Designing a minibinder against the N-acetyltransferase YafP

The target is the bacterial N-acetyltransferase YafP: MKITILPYTDACATEITDLHHACVHAIDPHIYSREQQEAWAHTPPNYPYWVKRLALKKPFMAMVEATIVGFIELEDNGHIDCAYTHPAYQKRGVMSELFAYTQNLAEQKGIKRLYLEASIVAKPFFEKRGFKTLHRNEIKRNGQMIVNFSMEKMLS

The starting binder is: QSEEEEEEALEELMAALFELGRIIRRRMREAYARGDEEGYERAKAYRELWQKAARRYQRLARRRR

Computed backbone of the complex, before any changes:
Amino acid sequence: MKITILPYTDACATEITDLHHACVHAIDPHIYSREQQEAWAHTPPNYPYWVKRLALKKPFMAMVEATIVGFIELEDNGHIDCAYTHPAYQKRGVMSELFAYTQNLAEQKGIKRLYLEASIVAKPFFEKRGFKTLHRNEIKRNGQMIVNFSMEKMLS
Amino acid sequence: QSEEEEEEALEELMAALFELGRIIRRRMREAYARGDEEGYERAKAYRELWQKAARRYQRLARRRR
């Protein structure tokens, strides 16, 4: 499987938005209920919001066979906001390559700390890459309580 | 100014590369749906060329950073 990491272009916005929605709604409902998934990723997606958001975030994309199969967002201060892999491509090295690219870029920019808020399902991936859990969060979103974990990795 | 022009060219190339990928995927779907084996194999060959172009673009974009 040939994975290519490519920069964002506005033509990608709809496909990335659909990928995010598909990722959230594919999570095992015993981990995040269907109601929690809907509160996290509204159906239908708010495409105008995502277009504006993606133009600012400018994620890096993983592409396989001309299809977007994952994306990751790195902010200038070291915050990783979105990190998603298409359900059909999970556990195939996509996020590993996206994250390796992201960490390399962060190091080149002189960023000394990466931090993020990992879902229950994403937390083990980041632990294996050297992130430590700072605290567990319960956030209220559209009437649903959603658990995530604040995590960080020092890069010196 | 020259650095700005190079960035714009890379952005235009990325947009073009993505659009080409969409065209190839559409042609593959259409050929498959109508049972056009020759059209499907041609679109697969175009997808392989796309993959090579994407890898070259990745190298070019990485070298500027």
């Amino acid at each position: 499987m040939k994975i290519t990491i490519l920069p964002y272009t506005d033509a990608c916005a709809t496909e990335i938005t659909d990928l995010h929605h598909a990722c959230v709604h594919a999570i095992d409902p015993h981990i995040y209920s269907r109601e929690q998934q809907e509160a996290w990723a509204h159906t239908p997606p708010n495409y105008p919001y995502w277009v504006k958001r993606l133009a600012l975030k400018k994620p890096f994309m993983a592409m396989v066979e001309a299809t977007i199969v994952g994306f990751i967002e790195l902010e200038d201060n070291g915050h990783i906001d979105c990190a998603y892999t298409h359900p059909a491509y999970q556990k195939r090295g996509v996020m590993s390559e996206l994250f390796a690219y992201t960490q390399n870029l962060a190091e080149q920019k002189g960023i000394k700390r990466l931090y993020l808020e990992a879902s229950i399902v994403a937390k083990p991936f980041f632990e294996k890459r050297g992130f430590k859990t700072l605290h567990r969060n319960e956030i209220k979103r559209n009437g649903q309580m959603i658990v995530n974990f604040s995590m960080e990795k020092m890069l010196s | 100014q020259s650095e700005e022009e190079e960035e714009e060219a890379l952005e235009e190339l990325m947009a073009a590369l993505f659009e080409l990928g969409r065209i190839i995927r559409r042609r593959m779907r259409e050929a498959y749906a109508r049972g056009d084996e020759e059209g499907y194999e041609r679109a697969k060959a175009y997808r392989e060329l796309w993959q090579k172009a994407a890898r070259r673009y990745q190298r070019l974009a990485r070298r500027r950073r």

All structures and binding changes here come from a computational model assessing predicted interfaces, not from measurement.

1. The starting binder, our first baseline, receives p.Glu8Arg, p.Met14Pro, p.Phe18Tyr and p.Arg47Met. Glu8 has no stable contact. Met14 rests on target Leu6, Pro7 and Thr9; Phe18 on target Ala11, Cys12, Glu15, Met63 and Ile68; and Arg47 forms a salt bridge with target Glu65. Together the mutations seem to diminish predicted affinity greatly. No reliable complex emerges. Proline may disrupt the first helix, although its effect is not isolated.

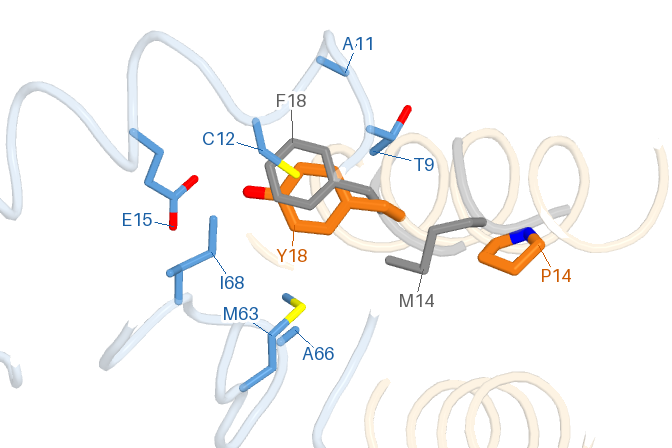
Here p.Phe18Tyr and p.Met14Pro are overlaid on the baseline pose near target Thr9, Glu15 and Met63, with old side chains gray, new ones orange and target residues blue. In every panel, a dashed line is a polar contact in that particular model; only those that persist from model to model count as bonds in the text.

2. Next come p.Leu17Val and p.Phe18Tyr. Leu17 only grazes target Leu6, while Phe18 covers the patch around target Met63. Predicted recognition of the target is far poorer than in the baseline, with no dependable placement. Valine suits helices less than leucine does, which may contribute.

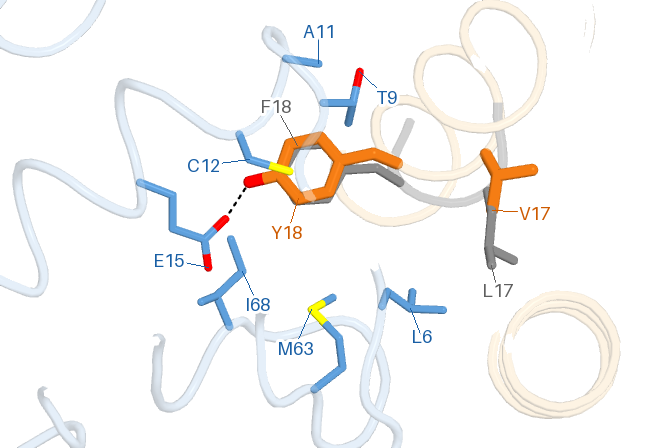
The mutations p.Phe18Tyr and p.Leu17Val appear with target Leu6, Glu15 and Met63.

3. This variant combines p.Ala15His, p.Arg25Lys, p.Arg47Met and p.Ala54Val. Ala15 brushes target Thr9, Arg47 pairs with target Glu65, and Ala54 sits against target Thr4. Arg25 pairs with target Glu15, packs against target Ala66 and Thr67, and hydrogen-bonds to the Ala66 backbone. The variant is predicted to lose much affinity. Its position is uncertain, but enlarging the alanines might crowd the interface.

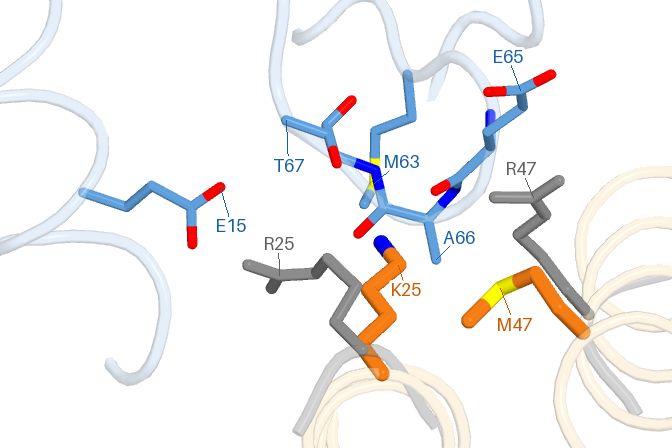
An overlay on the baseline pose shows p.Arg25Lys and p.Arg47Met near target Glu15, Glu65 and Ala66.

4. Consider p.Leu17Arg, p.Arg25Val, p.Arg47Ile and p.Ala54Val. Leu17 and Ala54 lie by target Leu6 and Thr4, and the arginines pair with target Glu15 and Glu65. This variant is expected to bind far less tightly than the baseline. No convincing complex forms. Losing those salt bridges while adding β-branched residues to both helices is a plausible cause.

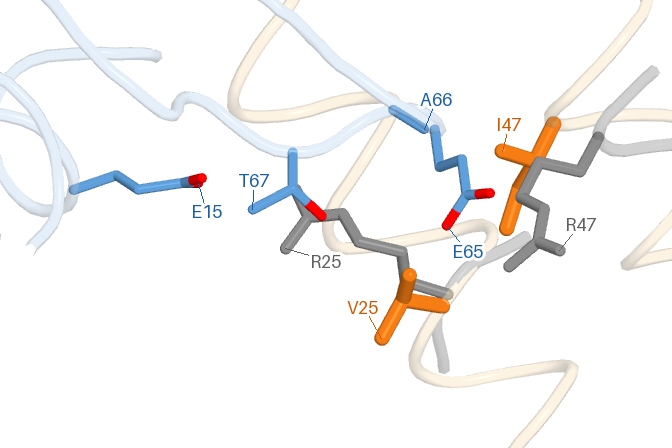
Target Glu15, Glu65 and Thr67 accompany p.Arg25Val and p.Arg47Ile, overlaid on the baseline pose.

5. The mutations p.Arg47Tyr and p.Arg65Met replace the partner of target Glu65 and the binder's last residue, which skims target Leu105. For predicted binding, the pair is very harmful. The model cannot place the binder confidently; a rigid ring may fit poorly beside the target's Glu65 loop.

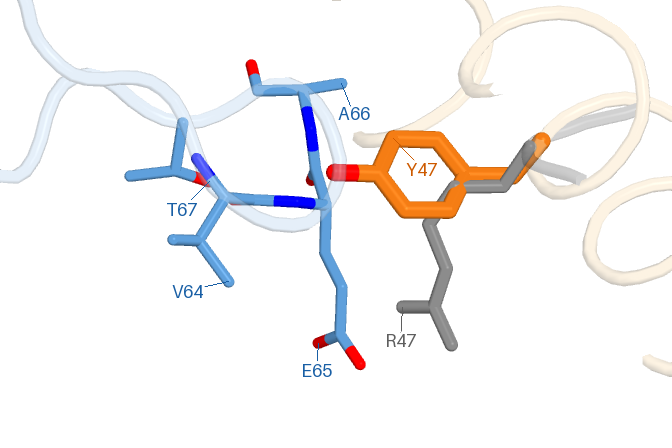
The mutation p.Arg47Tyr is superimposed on the baseline pose beside target Glu65 and Ala66.

6. With p.Phe18Leu and p.Tyr57Gln, we replace the rings lying against the target's Met63 patch and its Leu6 and Pro7, respectively. The changes seem to weaken predicted affinity sharply. No pose is trustworthy, perhaps because smaller side chains leave these nonpolar surfaces poorly covered.

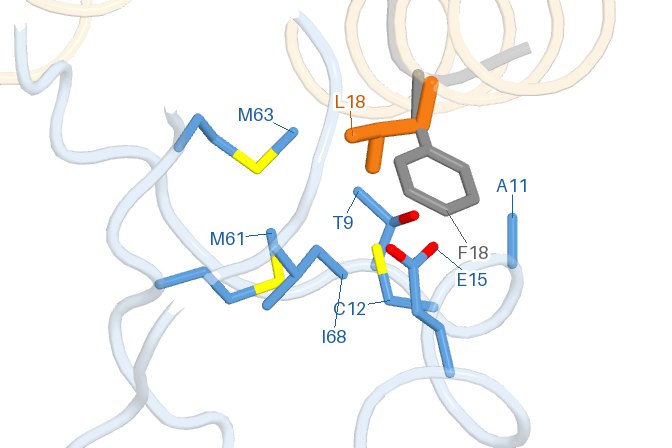
The mutation p.Phe18Leu appears among target Ala11, Cys12, Met63 and Ile68.

7. Now take p.Arg25Lys, p.Arg47Met, p.Gln51Glu and p.Arg65Asp. Arg25 and Arg47 pair with target Glu15 and Glu65, Gln51 touches target Lys2 and hydrogen-bonds to target Thr4, and Arg65 grazes target Leu105. Predicted recognition is improved over the baseline. Lys25 keeps the salt bridge and Ala66 contacts but leaves Thr67. Met47 packs against target Glu65 and Ala66, and Glu51 hydrogen-bonds to the Glu65 backbone. Asp65 hydrogen-bonds to target Tyr101 and rests on Leu105. New packing and polar contacts may outweigh those lost, though no mutation earns individual credit. All four enter the new baseline.

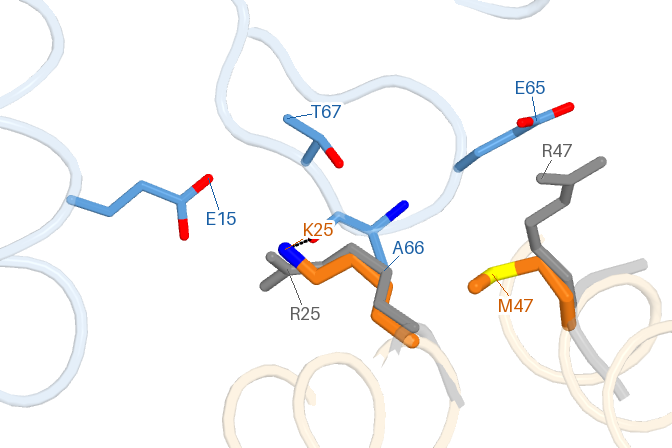
The mutations p.Arg25Lys and p.Arg47Met appear with target Glu15, Glu65, Ala66 and Thr67.

8. This variant carries p.Met14Trp, p.Leu17Met, p.Phe18Asp and p.Trp50Met. Met14 and Leu17 lie by target Leu6, while Phe18 and Trp50 both touch target Met63, with Trp50 also reaching target Ala66. It suffers a large predicted loss of affinity and has no reliable pose. Aspartate would put negative charge on a mostly nonpolar patch beside target Glu15, a likely liability.

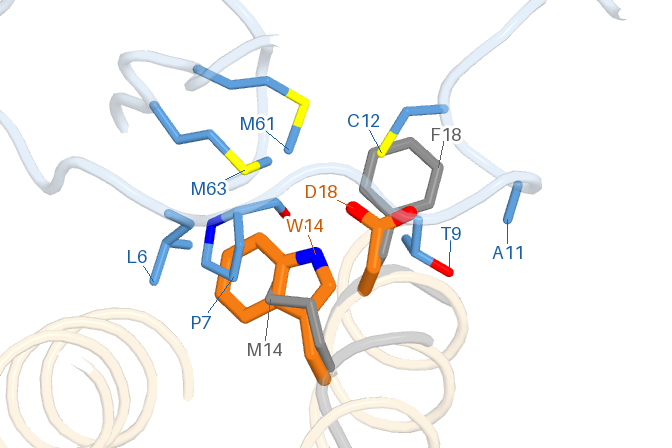
Overlaid on the baseline pose, p.Phe18Asp and p.Met14Trp appear near target Leu6, Pro7 and Met63.

9. We turn to p.Met47Tyr, p.Ala54Tyr, p.Gln58Ile and p.Arg62Phe. Met47 touches target Glu65 and Ala66, and Arg62 touches target Tyr101. Ala54 and Gln58 meet target Thr4, and Gln58 hydrogen-bonds to the target's Ile5 backbone. The variant is modelled as binding far less tightly than the baseline. The binder relocates: Tyr47 meets target His21 and Thr43, Tyr54 and Ile58 meet target Ala26, and Phe62 meets target Pro87 and Gln90. The original site may not accommodate the added rings.

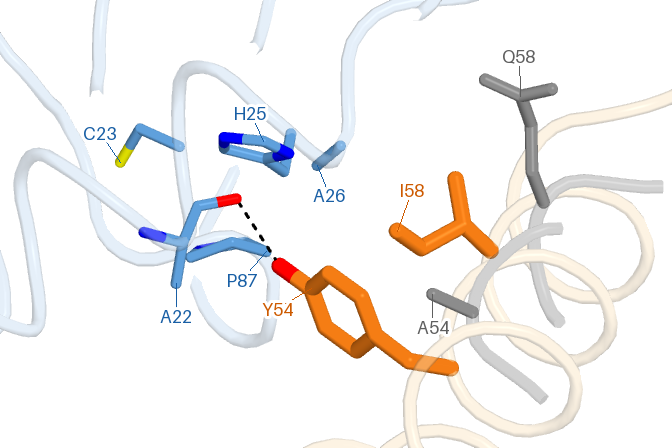
With the old binder laid onto the new pose, p.Ala54Tyr and p.Gln58Ile appear near target Ala22 and Ala26.

10. Here we make p.Met14Leu, p.Leu17Thr, p.Phe18His and p.Asp65Glu. The first three positions face the target around Leu6 and Ala11, and Asp65 bonds to target Tyr101. The combination is computed to be very harmful to binding. The pose shifts, and none of the new residues holds a lasting contact. A less hydrophobic first helix may explain this.

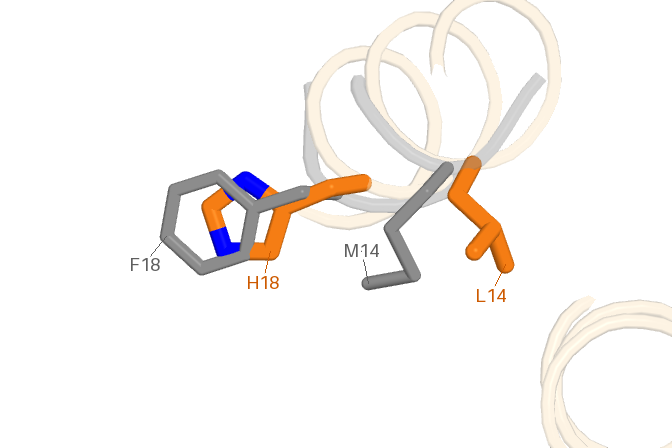
The mutations p.Phe18His and p.Met14Leu appear with the old binder laid onto the new pose and no target residue close enough to draw.

11. The mutations p.Gln58Tyr and p.Arg62Met replace residues contacting target Thr4 and Ile5, and target Tyr101, respectively. They seem to diminish predicted affinity severely. Placement is uncertain, but tyrosine may be too bulky to reproduce glutamine's bond to the target strand.

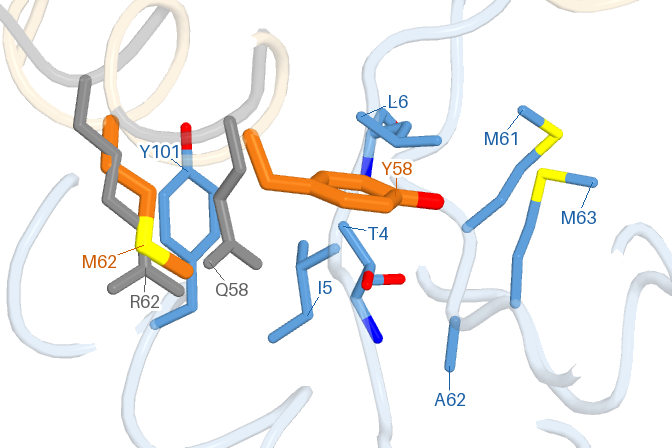
An overlay on the baseline pose shows p.Gln58Tyr and p.Arg62Met near target Thr4, Ile5 and Tyr101.

12. Next are p.Glu19Met, p.Lys25Met, p.Glu51Leu and p.Arg55Tyr. Glu19 brushes target Ala11, Lys25 and Glu51 bond to the target's Ala66 and Glu65 backbone, and Arg55 lies near the similarly charged target Lys2. Predicted recognition is much poorer than in the baseline, with no credible complex. Methionine and leucine side chains cannot make those hydrogen bonds or Lys25's salt bridge, which may outweigh any relief of repulsion.

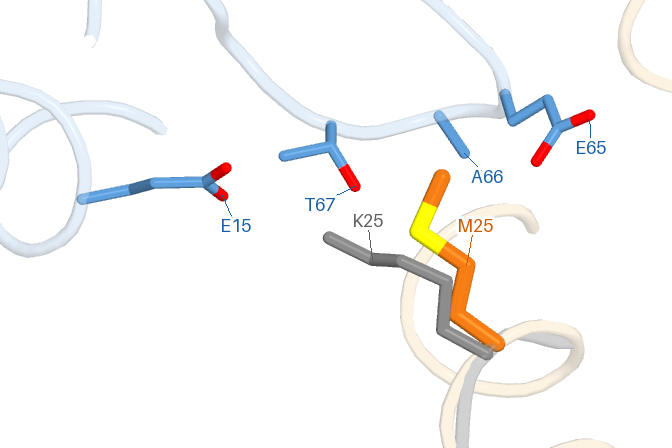
The mutation p.Lys25Met is overlaid on the baseline pose near target Glu15 and Ala66.

13. This variant joins p.Met14Leu, p.Glu51Gln, p.Tyr57Asn and p.Gln58Glu. Met14 and Tyr57 cover target Leu6 and Pro7, while Glu51 and Gln58 bond to the target backbone at Glu65 and Ile5. It is predicted to lose much affinity, and its pose is unresolved. As in variant 6, removing the ring at binder position 57 may cost hydrophobic packing.

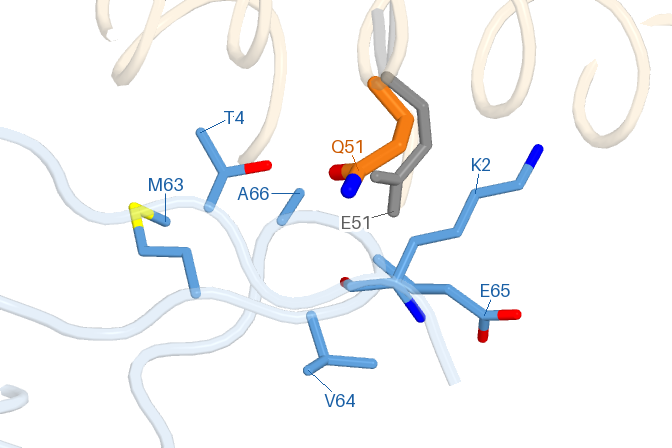
Superimposed on the baseline pose, p.Glu51Gln appears near target Lys2, Thr4 and Glu65.

14. Consider p.Glu19Gln and p.Ala54Val. Glu19 scarcely reaches target Ala11, whereas Ala54 sits against target Thr4. The variant is expected to bind much less tightly than the baseline and cannot be placed reliably. Every variant enlarging Ala54 fares badly, suggesting limited room, although each carries other mutations.

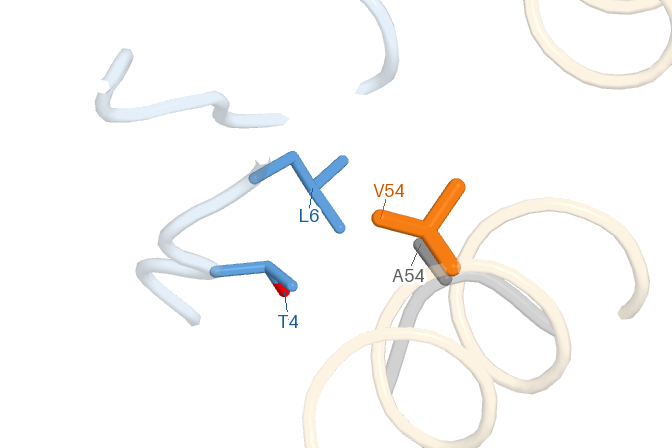
The mutation p.Ala54Val is overlaid on the baseline pose beside target Thr4 and Leu6.

15. The mutations p.Leu17Ile and p.Gln58Ser alter a light contact with target Leu6 and the contacts with target Thr4 and Ile5. For predicted binding, they are harmful. Ile17 has no steady partner. Ser58 keeps the Ile5 backbone bond, but neither it nor binder Ala54 now packs against Thr4, and binder Lys25 loses its salt bridge. The hydrogen bond alone appears insufficient to preserve the fit.

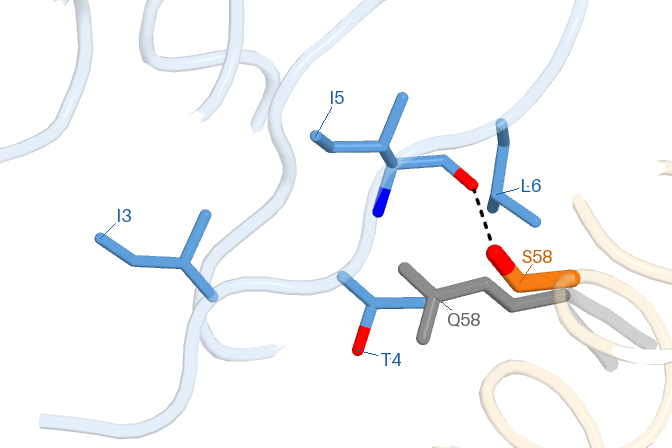
The mutation p.Gln58Ser appears beside target Thr4 and Ile5.

16. Now take p.Ala15Arg and p.Phe18Tyr. Ala15 grazes target Thr9, and Phe18 covers the target's Met63 patch. The pair seems to enhance predicted affinity. Arg15 forms a salt bridge with target Asp10 and packs against target Ala11. Tyr18 still covers the patch, reaches Thr9 and hydrogen-bonds to target Glu15. Both plausibly exploit the patch's acidic rim, and both are carried forward. Tyrosine also occurs in variants 1 and 2, so its outcome apparently depends on the surrounding sequence.

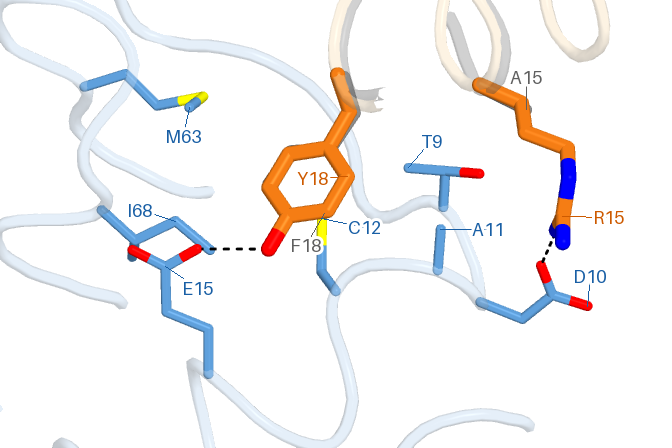
The mutations p.Phe18Tyr and p.Ala15Arg appear with target Asp10, Ala11, Glu15 and Met63.

Variant 16, which includes the mutations of variant 7, is the best design, with a confident interface and far better predicted binding than the start: QSEEEEEEALEELMRALYELGRIIKRRMREAYARGDEEGYERAKAYMELWEKAARRYQRLARRRD

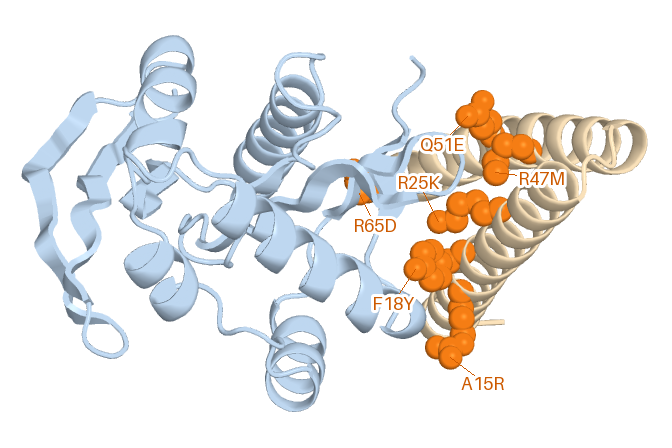
The final complex shows the target in pale blue, the binder in pale orange and side chains differing from the start as orange spheres.

The predictions favor a hydrophobic core on the binder: Met14 and Tyr57 over target Leu6 and Pro7, an aromatic ring at position 18 over target Cys12, Met63 and Ile68, and Trp50 against target Met63 and Ala66. Along the target's Thr4–Ile5 strand, they favor a small Ala54 and a Gln58 that both packs and hydrogen-bonds.

At the rim, binder Arg15 and Tyr18 suit target Asp10 and Glu15, and binder Arg62 rests on target Tyr101. Binder Lys25, Met47 and Glu51 hold the target's Glu65–Ala66 loop through packing and backbone bonds, although Glu51 sits near Glu65's like charge. Lys25's salt bridge and binder Asp65's contacts do not persist in the final model, so they seem less essential.

Because mutations come in groups, the cautions are inferences. The predictions disfavor proline or added β-branching in the helices, loss of the core aromatic rings, bulk at binder position 54, tyrosine at 47, and nonpolar replacements for the residues that bond to the target's backbone.